Designing a minibinder against a PemK/MazF family toxin

An isoleucine in one of the target's loops was the most distinctive residue of this site, with side chains from all along the starting binder converging on it. The target was a type II toxin-antitoxin system PemK/MazF family toxin from Lactobacillaceae, possibly a single domain of it, and the binder was a three-helix protein of 74 residues. All structures and changes in binding described here were computed, and none was measured.

Target sequence: MSGINRPKQGDIIFIDAEPHSGHEYGGHNEINKNIRRPFLVLSGNYYNLGTGMIAGFPITHKEPKFSPSIKINTPKIKGYAVAQILGYDFFARNGTISETLDKKSS

Starting binder sequence: SSLAEQRKAFQKYEKRLLKKYKGNKKILKAVKKLRKAFEEAFSEKAQKDIEASIKAFKKLDDAADEVAELIKAQ

Folding the sequences together gives this model.
Amino acid sequence: MSGINRPKQGDIIFIDAEPHSGHEYGGHNEINKNIRRPFLVLSGNYYNLGTGMIAGFPITHKEPKFSPSIKINTPKIKGYAVAQILGYDFFARNGTISETLDKKSS
Amino acid sequence: SSLAEQRKAFQKYEKRLLKKYKGNKKILKAVKKLRKAFEEAFSEKAQKDIEASIKAFKKLDDAADEVAELIKAQ
């Protein structure tokens, strides 16, 4: 039996990061709908269910100069989870769970 | 901002719990712990310290789990 597939702490997820950036392209429309961005989820299942949100660290390719970060190096993704909490409505942004980083603190 | 939206969403959730479970001391105490864990997890201190962030969000998850379990037991 499968339950609701909501992310939990340690999951790496991808979400739609555009078009809410205010980025309006005349003419780009249906080819590339949204930029998918990876995040390391820090908030847990019941918090996420109750609030309807998730919170976590964005993952970038480049090590930030001024923010602490955790190096992410998995078969699917390489980058840095930046210690700058961001929150999103997972489902409204078409979130998907890519993998889980069980006990990988870096 | 992302933090403001998180705070609004949490406040709505907290308000619903306090209203729906008014008079249930166990649930209300757990909701108070949840609020304190939320404040810690989204504090400036947590955002400056990776280990503090991870630990604070672990506490937040545990507090949210406790609320959910108490509700299921009603």

That isoleucine was the target's I85. Binder helix 1 lay across the target's G50, T51 and M53, while helix 3 ran from the target's P68 and I70, past L42 and A55, to Y46 and Y47. Each variant was made from the best design so far and compared with it. Mutations always refer to the binder.

1. A68E was predicted to be neutral. In helix 3, glutamate lay against the target's Y46 just as alanine had. The added length and charge found no new partner, and the starting design was kept.

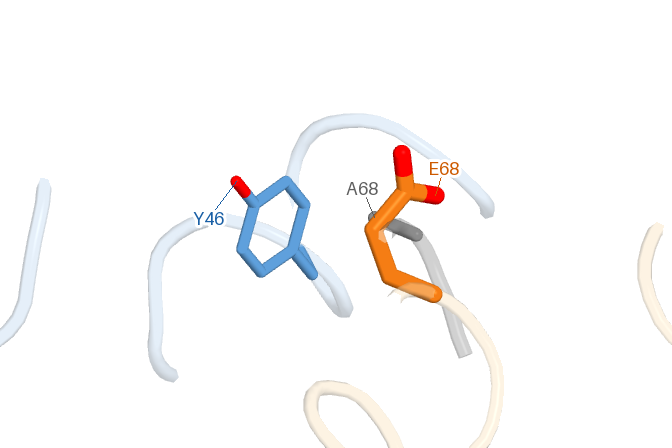
A68E beside the target's Y46, with the old side chain in gray, the new one in orange and target residues in blue. Throughout, dashed lines are the polar contacts of just the one model drawn; a bond that most other predictions lack is treated as absent in the text.

2. Y13F was predicted to leave binding about the same. This helix 1 ring still covered the target's G50 and T51 and now also reached Y46. The hydroxyl therefore seemed dispensable, but the mutation was not adopted.

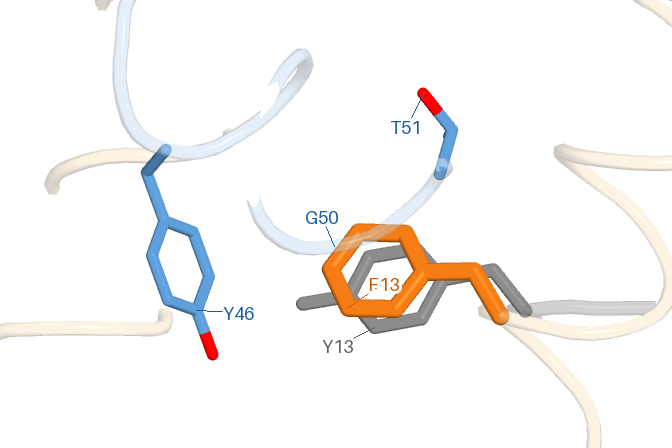
Y13F with the target's Y46, G50 and T51.

3. E5L+L60K+K72R was predicted to weaken binding greatly. The model could not place this variant with confidence, so its contacts were unknown. Beforehand, binder E5 had grazed the target's M53, L60 had rested on its Y47, and K72 had hydrogen-bonded to its Y46. A charge replacing leucine in a hydrophobic contact was a plausible cause, but the mutations were not separated, and all were discarded.

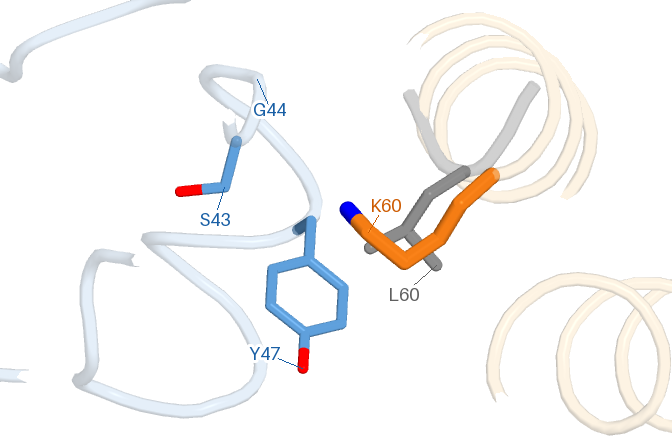
L60K with the target's S43, G44 and Y47.

4. L3M was predicted to be harmless. Leucine, near the start of helix 1, had touched the target's I85, whereas methionine held no consistent contact. This side of I85 apparently contributed little. Leucine stayed.

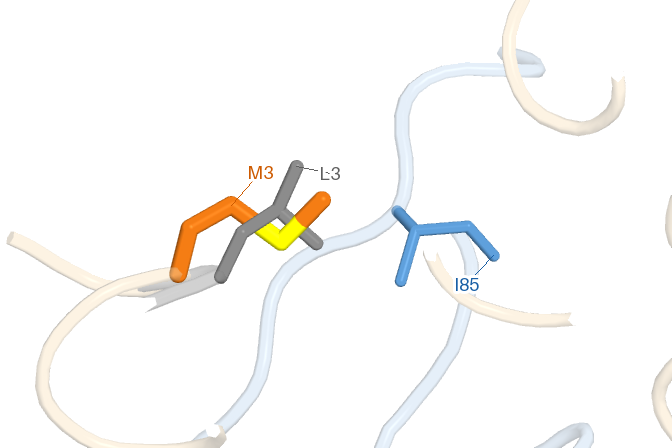
L3M near the target's I85.

5. K72Q left the binder about as likely to bind, by the model. Lysine's hydrogen bond to the target's Y46, late in helix 3, gave way to a glancing contact, while binder D61 gained a bond to the target's G44 backbone. The lysine bond seemed either minor or easily offset, and the design was left unchanged.

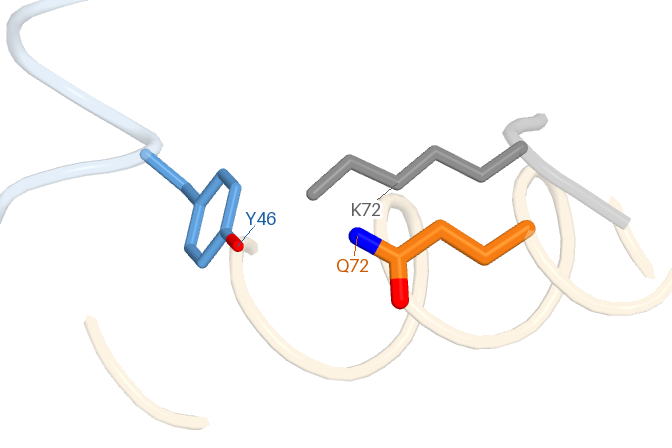
K72Q beside the target's Y46.

6. D61N was predicted to strengthen binding. Aspartate in helix 3 had simply rested against the target's G44. Asparagine hydrogen-bonded to the backbone of the target's L42 and G44 and lay against S43. An amide can donate hydrogen bonds as well as accept them, and it has no charge to bury, which probably suited this exposed backbone. The variant became the best design so far.

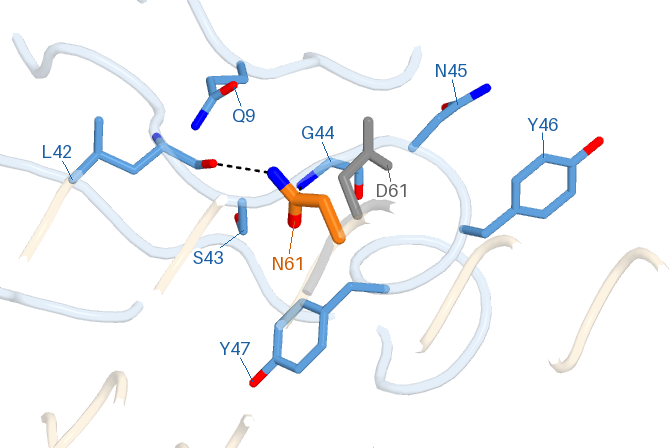
D61N with the target's L42, S43, G44 and neighboring residues.

7. F57Y was predicted to be deleterious and was dropped. Both rings, projecting from helix 3, contacted the target's L42, S43, A55 and I85, so the local contacts did not explain the result. The added hydroxyl may have been crowded or poorly solvated in this largely nonpolar pocket.

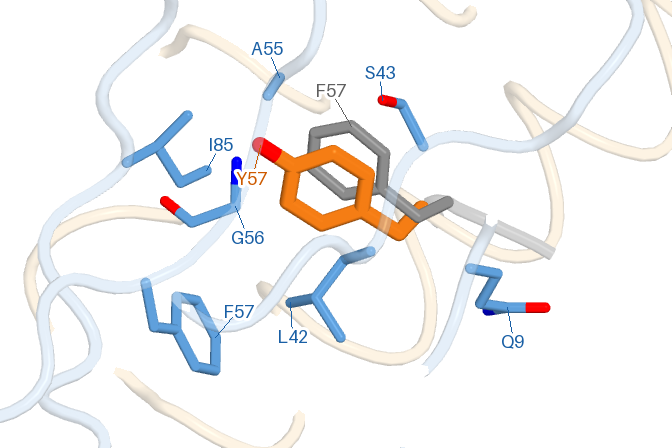
F57Y among the target's L42, S43, A55 and I85.

8. D65P made the binder less likely to bind, by the model. Aspartate had only brushed the target's Y46, and proline had no lasting contact. The binder shifted on the target, and its K72 lost both packing and a hydrogen bond with Y46. Proline lacks the backbone NH that a helix needs, so it probably distorted helix 3. It was not retained.

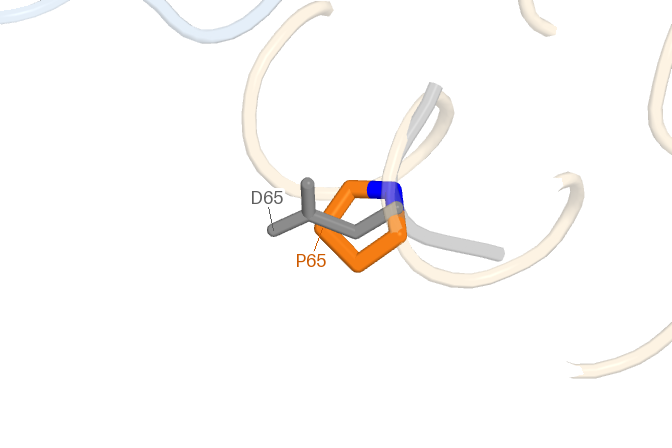
D65P, with the old binder laid onto the new pose and no target residue close enough to be drawn.

9. E5R was predicted to have a neutral effect. Glutamate in helix 1 had made only marginal contact with the target's M53, and arginine brought a positive charge close to the target's R93. Any repulsion seemed mild, perhaps because both long side chains could move. Glutamate remained.

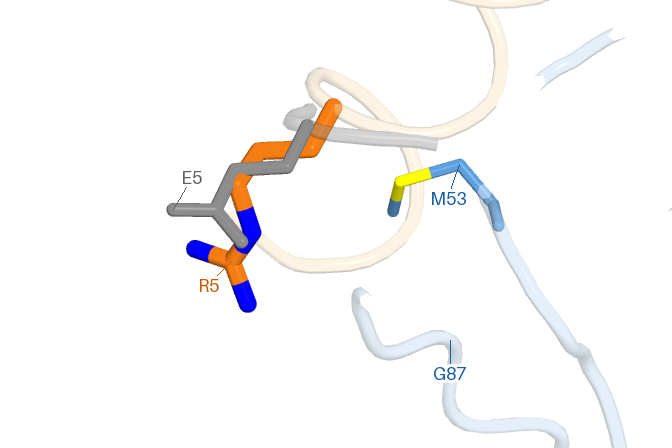
E5R near the target's M53 and G87.

10. A41M was predicted to be beneficial. From helix 2, alanine had hardly reached the target's I85, whereas methionine settled against it. Binder F57 also gained contact with the target's G56, although binder F42 lost touch with A55. The longer, flexible, nonpolar side chain probably filled spare room beside the isoleucine. This became the best design so far, carrying D61N+A41M.

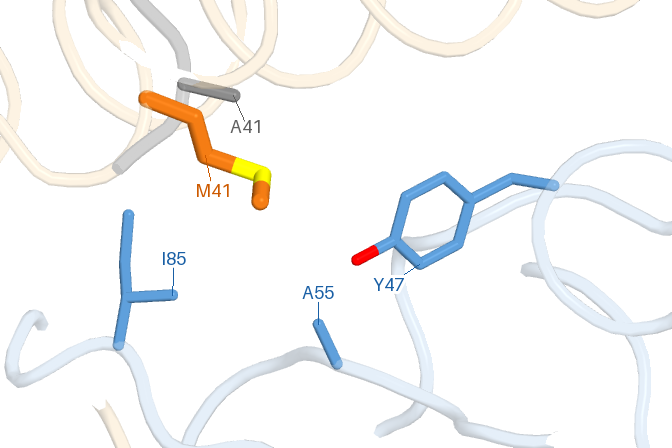
A41M with the target's Y47, A55 and I85.

11. A68W was predicted to make little difference to binding. Tryptophan lay on the target's Y46, as alanine had, while binder K72 stopped packing against that ring. As with glutamate earlier, a larger side chain here brought no predicted advantage, and it was set aside.

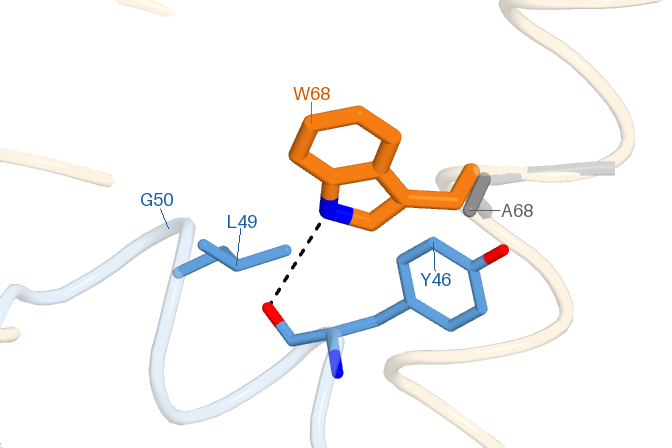
A68W with the target's Y46, L49 and G50.

12. S2A+Q47E+L60Y was predicted to be very harmful and was rejected. No reliable binding arrangement emerged. Binder S2 had touched the target's L86 and bonded to the backbone of G87, binder Q47 had packed against I85 and bonded to its backbone, and binder L60 had contacted the target's Y47. Lost hydrogen bonding, added charge or extra bulk could each have contributed, and none could be singled out.

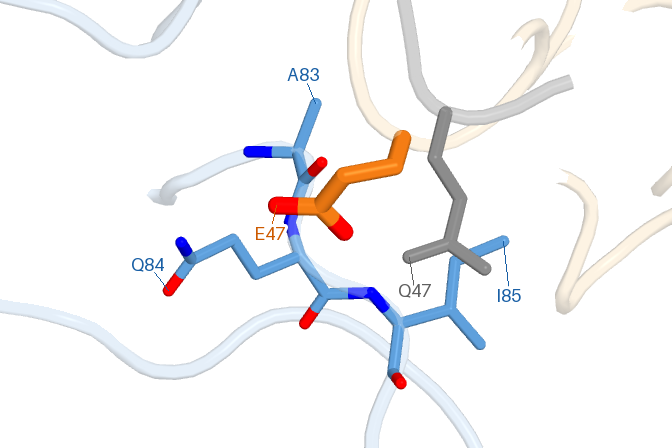
Q47E with the target's A83, Q84 and I85, the variant laid onto the earlier design's pose.

13. Q6S+F42W+F57V was predicted to weaken binding sharply. In helix 1, serine lost glutamine's hydrogen bonds to the target's Y47 and the backbone of I54. Valine kept only the target's L42 from the pocket that phenylalanine had filled. Tryptophan in helix 2 extended its contacts from the target's I85 to L86 and G87. The two shortened side chains were the likelier causes, though this was not tested separately. The variant was discarded.

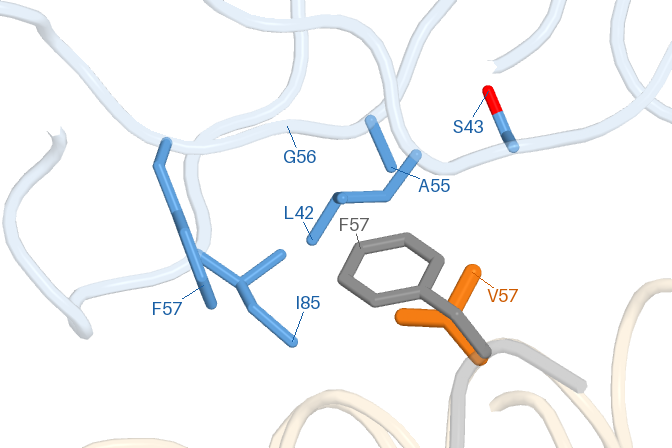
F57V with the target's L42, S43, A55, G56 and I85.

14. F57K was predicted to be harmful. Lysine contacted only the target's L42, giving up S43, A55, G56 and I85. A flexible, charged chain was probably a poor substitute for a flat ring in this pocket. Together with the tyrosine and valine variants, this suggested that both shape and nonpolar character mattered, and phenylalanine stayed.

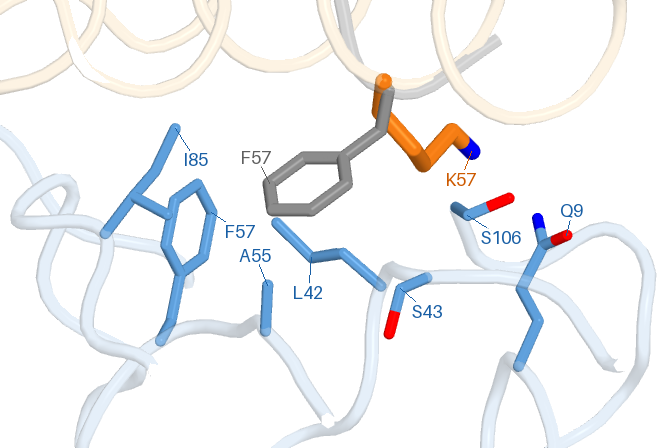
F57K among the target's L42, S43, A55 and I85.

15. With I50S, the binder was less likely to bind, by the model. Isoleucine, early in helix 3, had nestled among the target's F57, P68, S69, I70 and A83. Serine merely skimmed P68 and A83, probably leaving this hydrophobic patch uncovered. Isoleucine was kept.

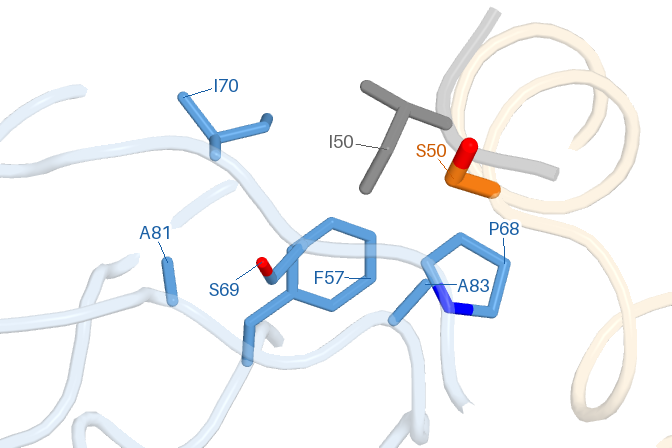
I50S with the target's F57, P68, S69, I70 and A83.

16. Q47Y was predicted to be neutral. In the binder loop between helices 2 and 3, tyrosine kept glutamine's packing against the target's I85 but lost the hydrogen bond to its backbone. That bond was apparently expendable, or the ring made up for it. The mutation was not carried forward.

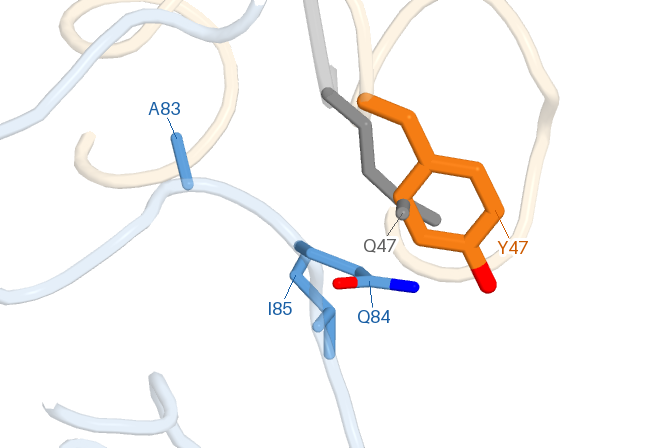
Q47Y with the target's A83, Q84 and I85.

17. F42W+K48G+A68E was predicted to be helpful. Tryptophan again spread across the target's I85, L86 and G87. In the binder loop, lysine had scarcely met the target's P68, whereas glycine formed a backbone-to-backbone hydrogen bond with A83, perhaps through its greater conformational freedom. Glutamate stayed on the target's Y46. Binder M41 gained contact with the target's A55 and binder S53 with I85, while binder Q6 lost its hydrogen bonds. A68E had earlier been neutral alone, which pointed toward the other two mutations without isolating either. All three entered the best design so far.

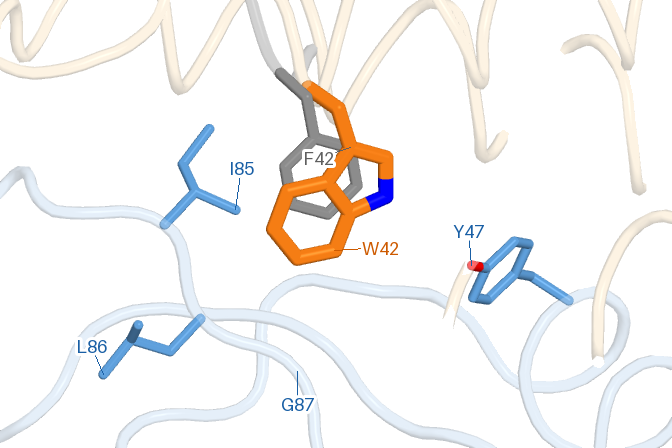
F42W with the target's Y47, I85, L86 and G87.

18. R16Q was predicted to be harmless. Arginine in helix 1 had hydrogen-bonded to the backbone of the target's G50, and the shorter glutamine made no regular contact. The bond was probably peripheral and worth little. Arginine remained.

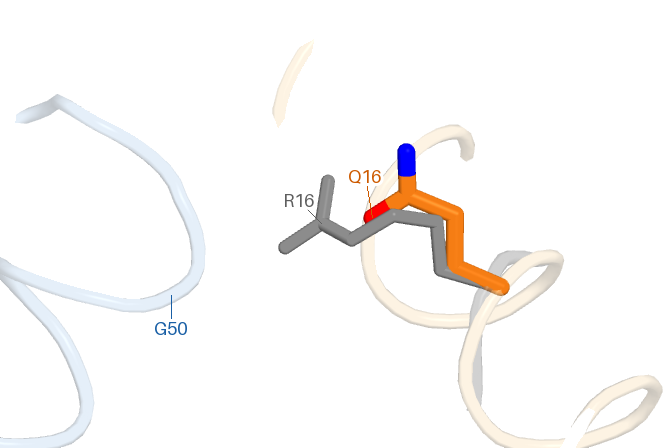
R16Q near the target's G50.

19. Y13Q was predicted to weaken binding and was not adopted. Glutamine still touched the target's G50 and T51, so the local contacts alone gave no explanation. Binder K72 lost its bond to the target's Y46, but that loss had been tolerated in K72Q. Since phenylalanine had been neutral here, a broad aromatic face was probably what mattered.

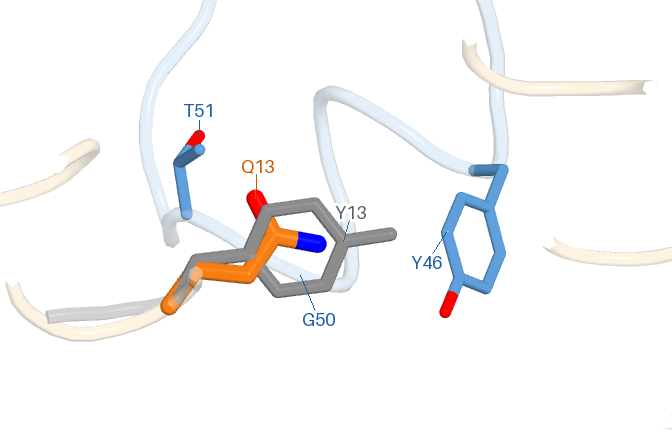
Y13Q with the target's Y46, G50 and T51.

The best design overall was variant 17, which carried A41M+F42W+K48G+D61N+A68E. It was predicted to bind far more strongly than the starting design, and its interface was modelled with confidence.

Final binder sequence: SSLAEQRKAFQKYEKRLLKKYKGNKKILKAVKKLRKAFEEMWSEKAQGDIEASIKAFKKLNDAADEVEELIKAQ

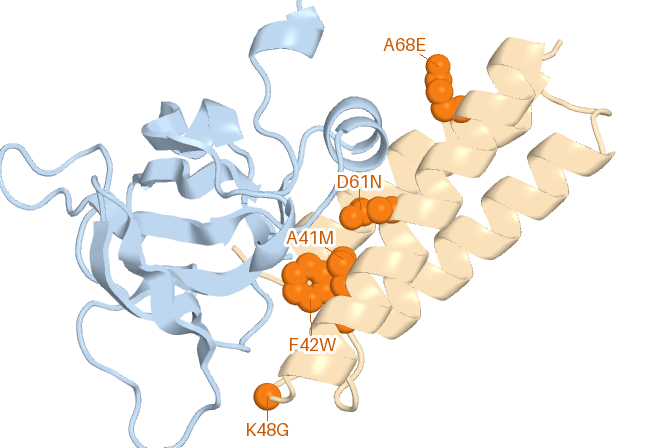
The whole final complex, with the target in pale blue, the binder in pale orange and the side chains that differ from the start as orange spheres.

The predictions favored close nonpolar packing around the target's I85. That meant methionine at binder position 41 and phenylalanine at 57, which also covered the target's L42 and A55. They favored a large hydrophobic side chain such as isoleucine at binder position 50, against the target's P68 and I70, and an aromatic ring at 13, over the target's G50 and T51. Along the target's L42 to G44 backbone, they preferred a neutral amide to aspartate at binder position 61. Tryptophan at binder position 42 and glycine at 48 were favored only as part of a combination.

Binder positions 3, 5, 16, 47, 68 and 72 tolerated the single mutations tried, so their contacts appeared less important. The predictions argued against a hydroxyl or a charge at binder position 57, a small polar residue at 50, loss of the ring at 13, and proline within helix 3. Leucine at binder position 60, on the target's Y47, seemed prudent to keep: both variants that replaced it were predicted to bind far more weakly, although each carried other mutations.